Minibinder design against a Bacillus MalT-like TPR protein

The binder covers a mostly helical surface of the target, where a strip of nonpolar side chains runs into a cluster of charged and polar ones. The target is a MalT-like TPR region domain-containing protein from Bacillus, and the sequence used may be a single domain of it.

Target sequence: MDAVKEHDEKYALARWHLAHRDVQEATKHLRELTGADFEHANQAAFDLSLQYKRLNEWDEAVRIWETLFESSDVHLALKAGIELAKCKEHRQKDAKSALSITESLLSFSSLSERDTKRA

Starting design, a 90-residue minibinder: MSKREKKAERGYKRIERIYRRAMRKANKESRKKLRKPYKIFKKYYRKIMKMLKKSKNEEIQEFVMKLFALAFKKILNAMAKVIKEDKKKQ

Backbone model:
């Protein structure tokens, strides 16, 4: 059994597990296909990225999307690009919220220092 | 509308004009081949415009325009291939 056929069969198994909501088993098989050279390698990587997203493993998902965005597979590059754009937007909102909270705390601390000096 | 939104809209309108002309001139089989890529391009265009309106962050704006350029190139190449094949049969 050649390596390409073995990878295709493992990918089919991963797809079967996804269809049956066996996310952990699907992710295991998809991880084992990382770096493999076969017809569905880019699609398998994208499928894995969606599992990382579901598990809140954003750094892992982003690494996959960045790779796919630069690939010659234009369809998956577009899909990965959409996911990257969504991720950038979400992270920008989180940073803005964190900055807003920090600024409020600094303003409160500054106001408290003024009150102390008066006393 | 922002400058980037206007640029993307101009690109969309160019694709739309090419698509409409191709649909008028092409045989039945070529018209069938053009519909799906154009539908997908419109889907990406709508998402791109929504993102440009939602965020004014410069880095996000630049990235979204790269995404538009990719979608634009994809639809142009797809339409060009079908148009060339149609001309050979005519």
């Amino acid at each position: 059994m050649d390596a390409v056929k073995e990878h295709d069969e493992k990918y089919a198994l991963a797809r079967w597990h996804l269809a049956h909501r066996d996310v952990q088993e699907a992710t295991k098989h998809l991880r084992e296909l990382t770096g493999a050279d076969f017809e569905h390698a880019n699609q398998a990587a994208f499928d894995l990225s969606l599992q990382y997203k579901r598990l809140n493993e954003w750094d892992e998902a982003v690494r996959i999307w960045e790779t796919l965005f630069e690939s010659s597979d234009v369809h998956l590059a577009l899909k990965a690009g959409i996911e990257l754009a969504k991720c950038k937007e979400h992270r920008q909102k989180d940073a803005k919220s964190a900055l807003s909270i920090t600024e409020s705390l600094l303003s409160f601390s500054s106001l408290s220092e003024r009150d102390t000096k008066r006393a | 509308m922002s400058k980037r939104e206007k640029k993307a809209e101009r690109g969309y309108k160019r694709i739309e004009r090419i698509y409409r002309r191709a649909m008028r001139k092409a045989n039945k089989e070529s018209r069938k081949k053009l519909r799906k890529p154009y539908k997908i391009f419109k889907k990406y265009y709508r998402k791109i415009m929504k993102m440009l309106k939602k965020s004014k962050n410069e880095e996000i704006q630049e990235f979204v325009m790269k995404l538009f350029a990719l979608a634009f190139k994809k639809i142009l190449n797809a339409m060009a291939k079908v148009i060339k094949e149609d001309k050979k049969k005519q």

The binder's helices 2 and 3 lie along the target's F69, V74, A77, L78, G81, I82, L84 and A85, and reach K88, E89 and Q92 at the polar end. All structures and changes in binding here come from computation, not experiment. Each variant is built on the best design so far and compared with it, and swap positions always refer to the binder.

1. A to F at position 71, in helix 3, is predicted to diminish binding. The alanine only grazes the target's L78, and with phenylalanine the binder cannot be placed reliably. The gap is probably too small for a ring.

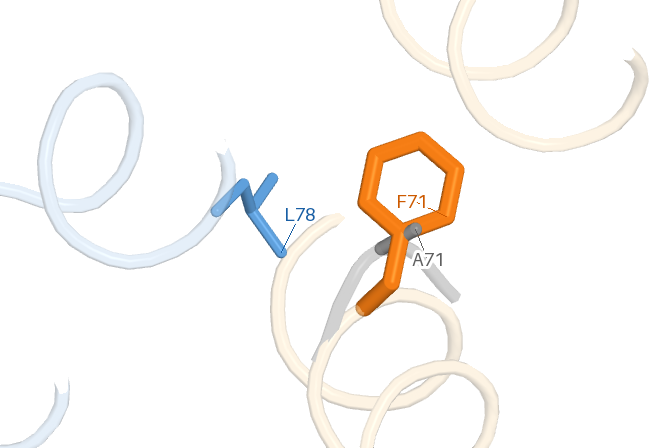
A to F at position 71 near L78, with the old side chain in gray, the new one in orange and the target in blue. Here and below, any dashes link polar atoms that lie close in one sampled model; the text counts only contacts that most of the models share.

2. With F to N at position 63, in helix 3, predicted binding is reduced. The phenylalanine rests against the target's F69, G81, L84, A85 and K88, whereas the variant's placement is uncertain. A small polar amide is likely a poor cover for this largely nonpolar patch.

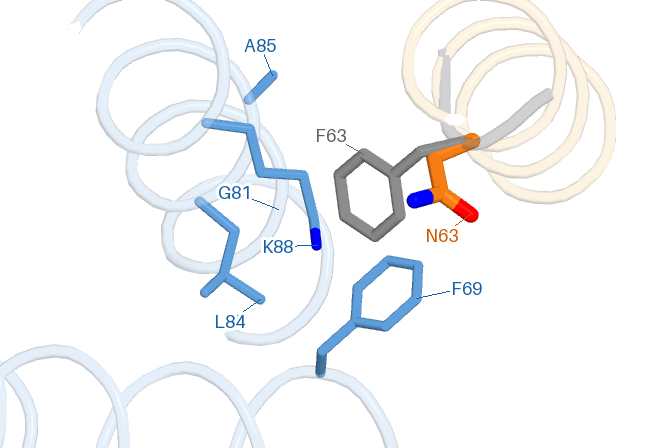
F to N at position 63, overlaid on the earlier pose, with the target's F69, G81, L84, A85 and K88.

3. F to M at position 63 is predicted to be strongly deleterious, and no dependable binding mode emerges. Methionine is nonpolar, yet fares worse than asparagine. Greasiness alone is apparently not enough around the target's L84 and A85, and the ring's flat, rigid shape may matter.

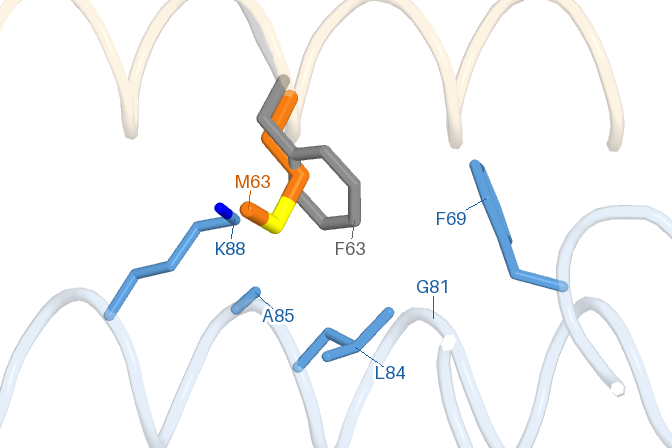
F to M at position 63, overlaid on the earlier pose, with the target's F69, G81, L84, A85 and K88.

4. K to L at position 47 (helix 2) and E to N at position 59 (helix 3) are together predicted to diminish binding. The lysine lies against the target's I82, and the glutamate brushes its K88. The swaps remove both charges, including one that complements K88, but the modelled complex is too uncertain to show which matters.

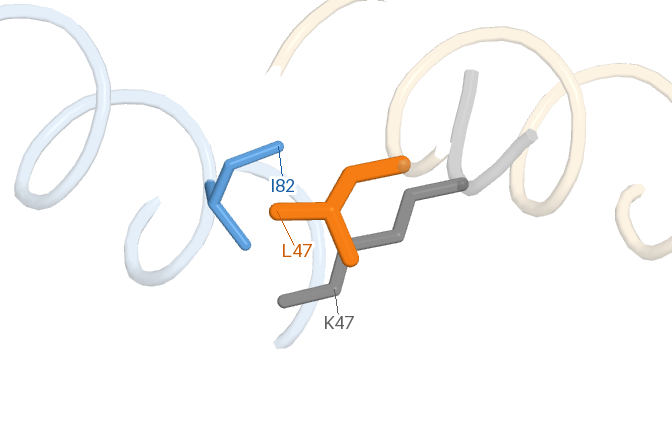
K to L at position 47, beside the target's I82.

5. K to R at position 13, in helix 1, is predicted to be neutral. Neither residue keeps up a contact with the target, and the charge is conserved. Elsewhere, the binder's I60 loses touch with the target's Q92 at no evident cost. The swap is not kept.

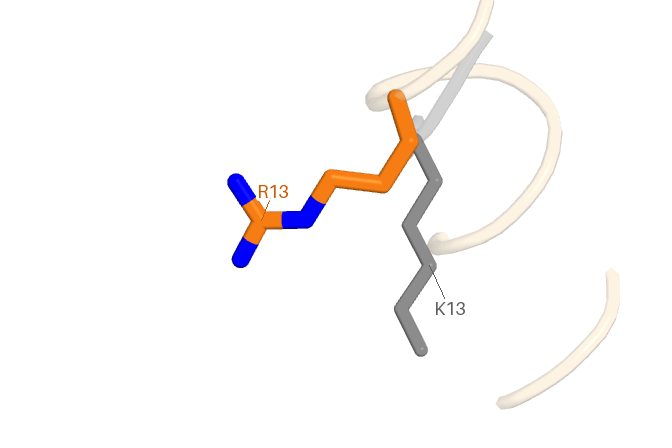
K to R at position 13, with no target residue close enough to show.

6. For L to E at position 67 with K to A at position 74, both in helix 3, predicted binding is sharply reduced. The leucine sits on the target's F69, G81 and I82, and the lysine on its V74. The variant has no clear docking position. Burying a charge at 67 is a plausible cause, though the shortened side chain at 74 may contribute.

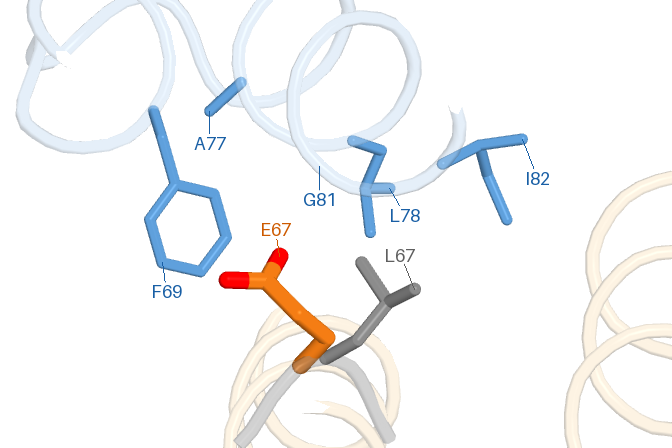
L to E at position 67, overlaid on the earlier pose, with the target's F69, A77, L78, G81 and I82.

7. V to A at position 64, in helix 3, is predicted to be deleterious. The valine makes only slight contact with the target's A85, yet the alanine variant cannot be positioned with confidence. That contact hardly explains the loss; valine may also support the binder's own helix packing.

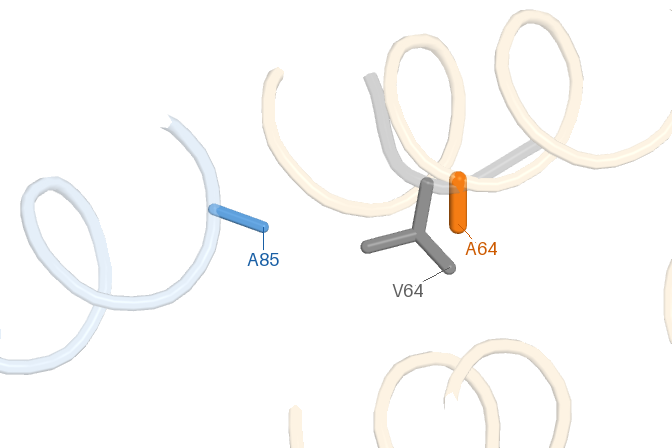
V to A at position 64, near the target's A85.

8. Y to K at position 44, in helix 2, combined with F to Y at position 63, is predicted to diminish binding greatly. The original rings cover the target's L78 and I82 and the patch around its L84, respectively, and the variant finds no reliable fit. Each swap brings a charged or polar group to a nonpolar surface, so either could be responsible.

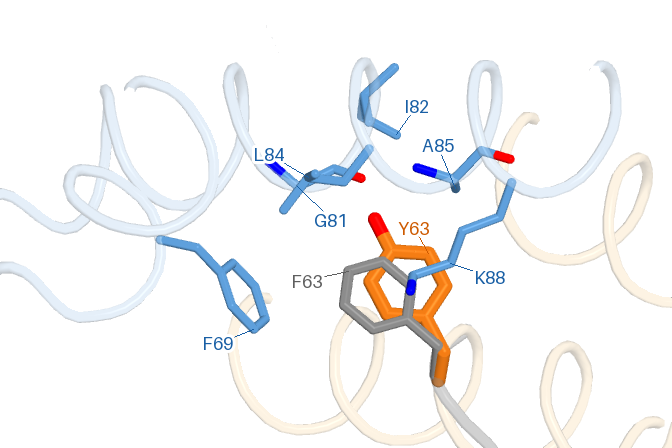
F to Y at position 63, overlaid on the earlier pose, with the target's F69, G81, I82, L84, A85 and K88.

9. With L to D at position 67, predicted binding is severely reduced. The leucine's contacts with the target's F69, G81 and I82 give way to an ill-defined complex. This single swap suggests that the site does not tolerate an acid, which would shed water without gaining a charged partner.

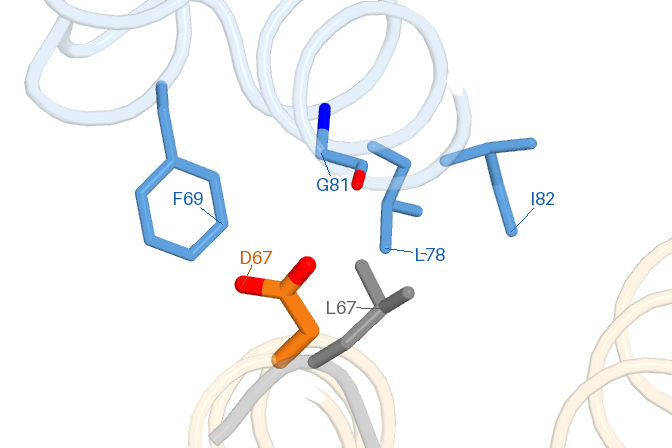
L to D at position 67, overlaid on the earlier pose, with the target's F69, L78, G81 and I82.

10. The pairing of K to H at position 54 (helix 2) and F to D at position 63 is predicted to be highly deleterious. It removes both the lysine that forms a salt bridge with the target's E89 and the ring lying on its L84 and A85, leaving the binder's placement unresolved. The loss fits the earlier swaps at 63, but the two effects cannot be separated.

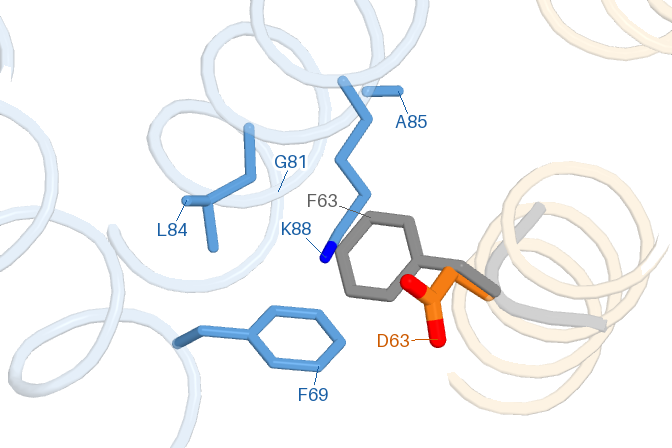
F to D at position 63, overlaid on the earlier pose, with the target's F69, G81, L84, A85 and K88.

11. D to E at position 86, in helix 3, leaves predicted binding essentially unchanged. Neither acid has a lasting contact with the target, although the binder's L70 slips off the target's F69. The starting design remains the best design so far.

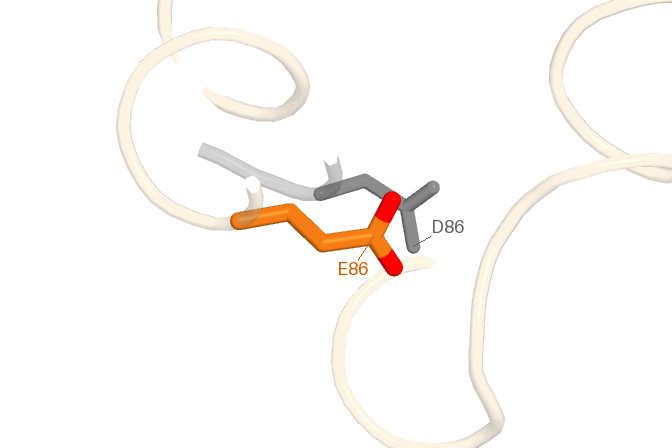
D to E at position 86, with no target residue within range of the view.

12. N to Y at position 57, in the loop between helices 2 and 3, is predicted to be neutral. Both residues lean on the target's Q92. This polar edge seems to have room for a ring without rewarding it, and the swap is dropped.

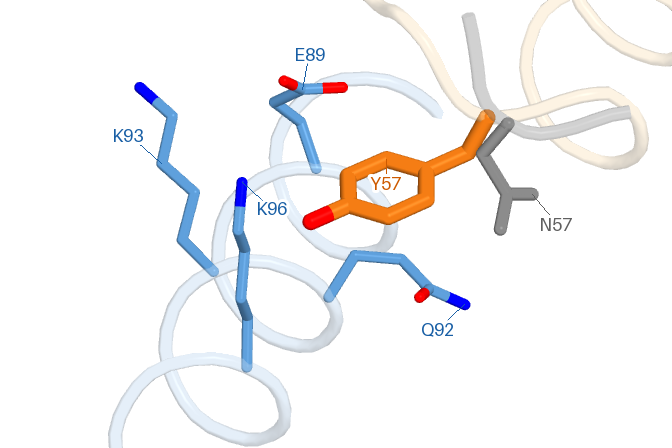
N to Y at position 57, with the target's E89, Q92, K93 and K96.

13. L to I at position 67 is predicted to boost binding greatly. Isoleucine meets the same target residues as leucine, F69, G81 and I82, so new partners do not explain the gain. It branches closer to the backbone and may fit more snugly over the hollow left by the target's glycine. This variant becomes the best design so far, and later variants carry I67.

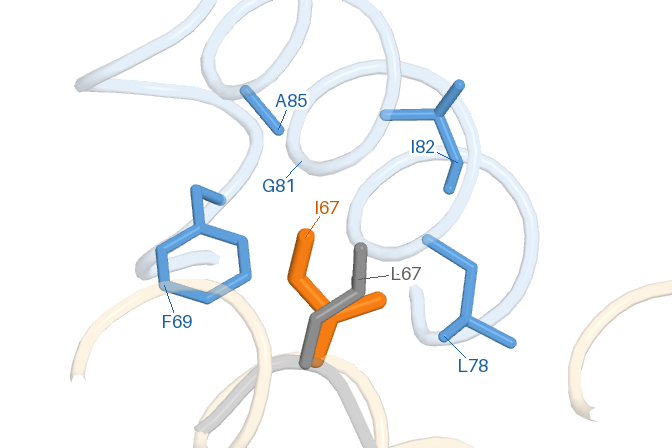
L to I at position 67, with the target's F69, L78, G81, I82 and A85.

14. V to R at position 64 is predicted to diminish binding. Where valine skims the target's A85, arginine hydrogen-bonds to that residue's backbone and forms a salt bridge with E89. The binder also moves, bringing its I40 onto the target's H75 and L78 and its Y44 onto G81. Meanwhile its M51, K54 and F63 lose their packing against I82, E89 and F69, respectively. The new bonds apparently do not repay the disturbance, and with alanine also disfavored, a mid-sized nonpolar residue seems to suit 64.

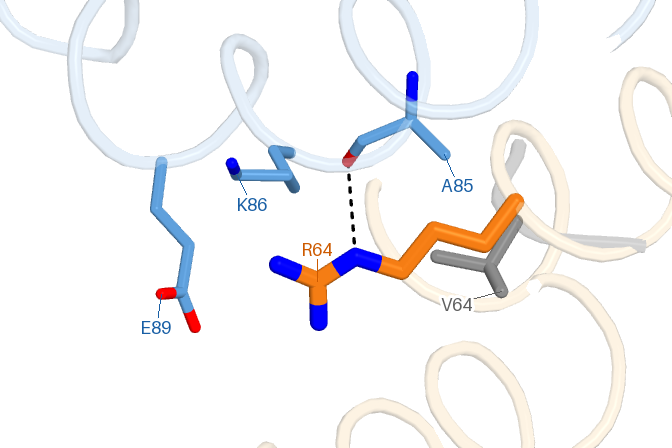
V to R at position 64, with the old binder overlaid on the new pose, beside the target's A85, K86 and E89.

15. Following K to N at position 66, in helix 3, predicted binding is reduced. The lysine just reaches the target's F69, and the shorter asparagine holds no regular contact. So small a change is an incomplete explanation, and asparagine's poor helix propensity may add to it.

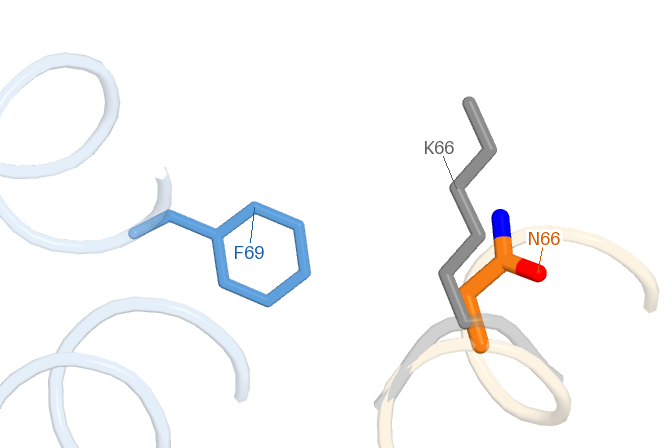
K to N at position 66, near the target's F69.

16. Y to I at position 44 with N to H at position 57 is predicted to be strongly deleterious. Beforehand, the tyrosine covers the target's L78 and I82 and the asparagine lightly touches Q92; afterwards, the binding mode is uncertain. Since 57 tolerated tyrosine earlier, losing the ring at 44 is the likelier cause, though it is not tested alone.

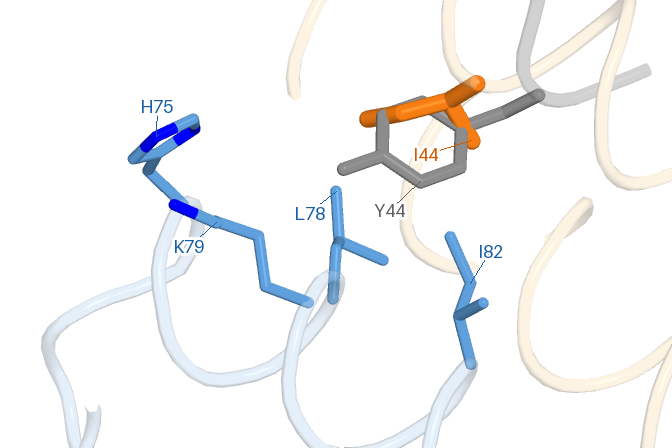
Y to I at position 44, with the target's H75, L78, K79 and I82.

17. I to T at position 60 and A to E at position 71, both in helix 3, are together predicted to diminish binding sharply. In the best design so far, the isoleucine lies along the target's K88 and Q92, and the alanine sits against L78. The variant does not settle convincingly on the target. Threonine offers less nonpolar surface and glutamate puts a charge beside a leucine, so both may be costly.

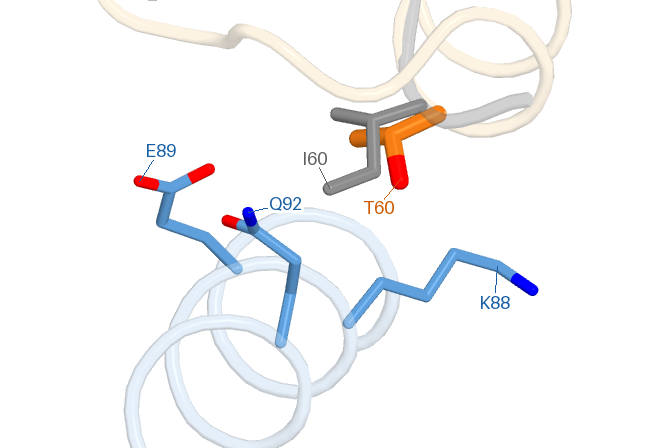
I to T at position 60, overlaid on the earlier pose, with the target's K88, E89 and Q92.

18. With P to L at position 37 and Y to F at position 44, both in helix 2, predicted binding is improved. The proline has no consistent target contact, while leucine grazes the target's V74. Phenylalanine keeps tyrosine's hold on L78 and I82. The binder resettles, and its I40, I48 and E59 gain contacts with the target's H75, I82 and K88, respectively. Its F63 leaves F69 and G81, and its I67 leaves I82. Removing proline may steady the helix, and removing the hydroxyl may suit the nonpolar surface, but neither swap can be credited alone. Both are kept.

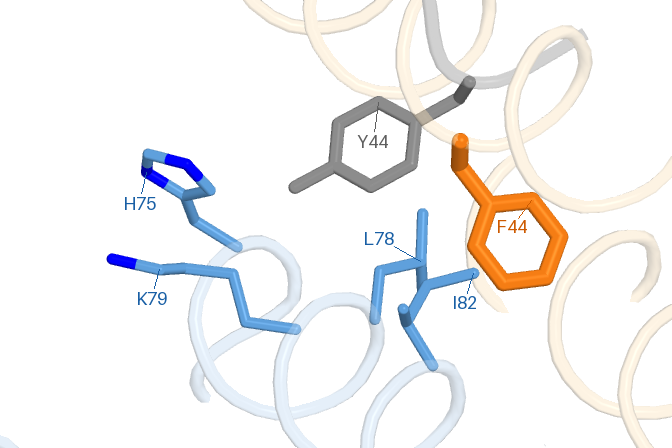
Y to F at position 44, with the target's H75, L78, K79 and I82.

The best design overall is variant 18, which carries L37, F44 and I67. It is predicted to bind far better than the starting design, and its interface is modelled with confidence.

Final design: MSKREKKAERGYKRIERIYRRAMRKANKESRKKLRKLYKIFKKFYRKIMKMLKKSKNEEIQEFVMKIFALAFKKILNAMAKVIKEDKKKQ

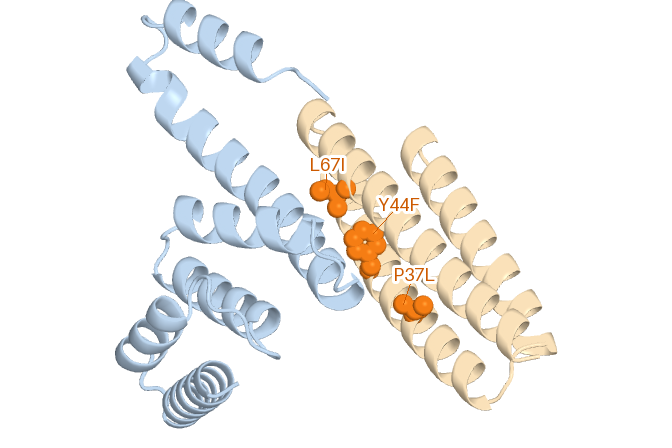
The final complex, with the target in pale blue, the binder in pale orange and the side chains that differ from the start as orange spheres.

The predictions favor a binder that covers this target's nonpolar strip with closely fitting side chains. On helix 3, that means phenylalanine at 63 against the target's L84, A85 and K88, and isoleucine at 67 over F69 and G81. Valine at 64 and a small alanine at 71, facing L78, are preferred to the alternatives tried. The binder's K66 is worth keeping, and its L70 and K74 also meet the target's F69, with K74 hydrogen-bonding to the backbone.

On helix 2, the predictions favor an aromatic ring at 44 over the target's L78 and I82, best as phenylalanine alongside leucine at 37, though all evidence for these positions comes from paired swaps. The binder's K47, I48 and M51 surround I82, and its I40 meets H75. At the polar end, the model pairs the binder's K54 with the target's E89, despite the like charge of nearby K93, and its E59 with K88, while I60 provides nonpolar cover.

The predictions argue against acids at 67, replacing the phenylalanine at 63, bulk at 71, and a salt bridge from 64 that comes at the expense of existing packing.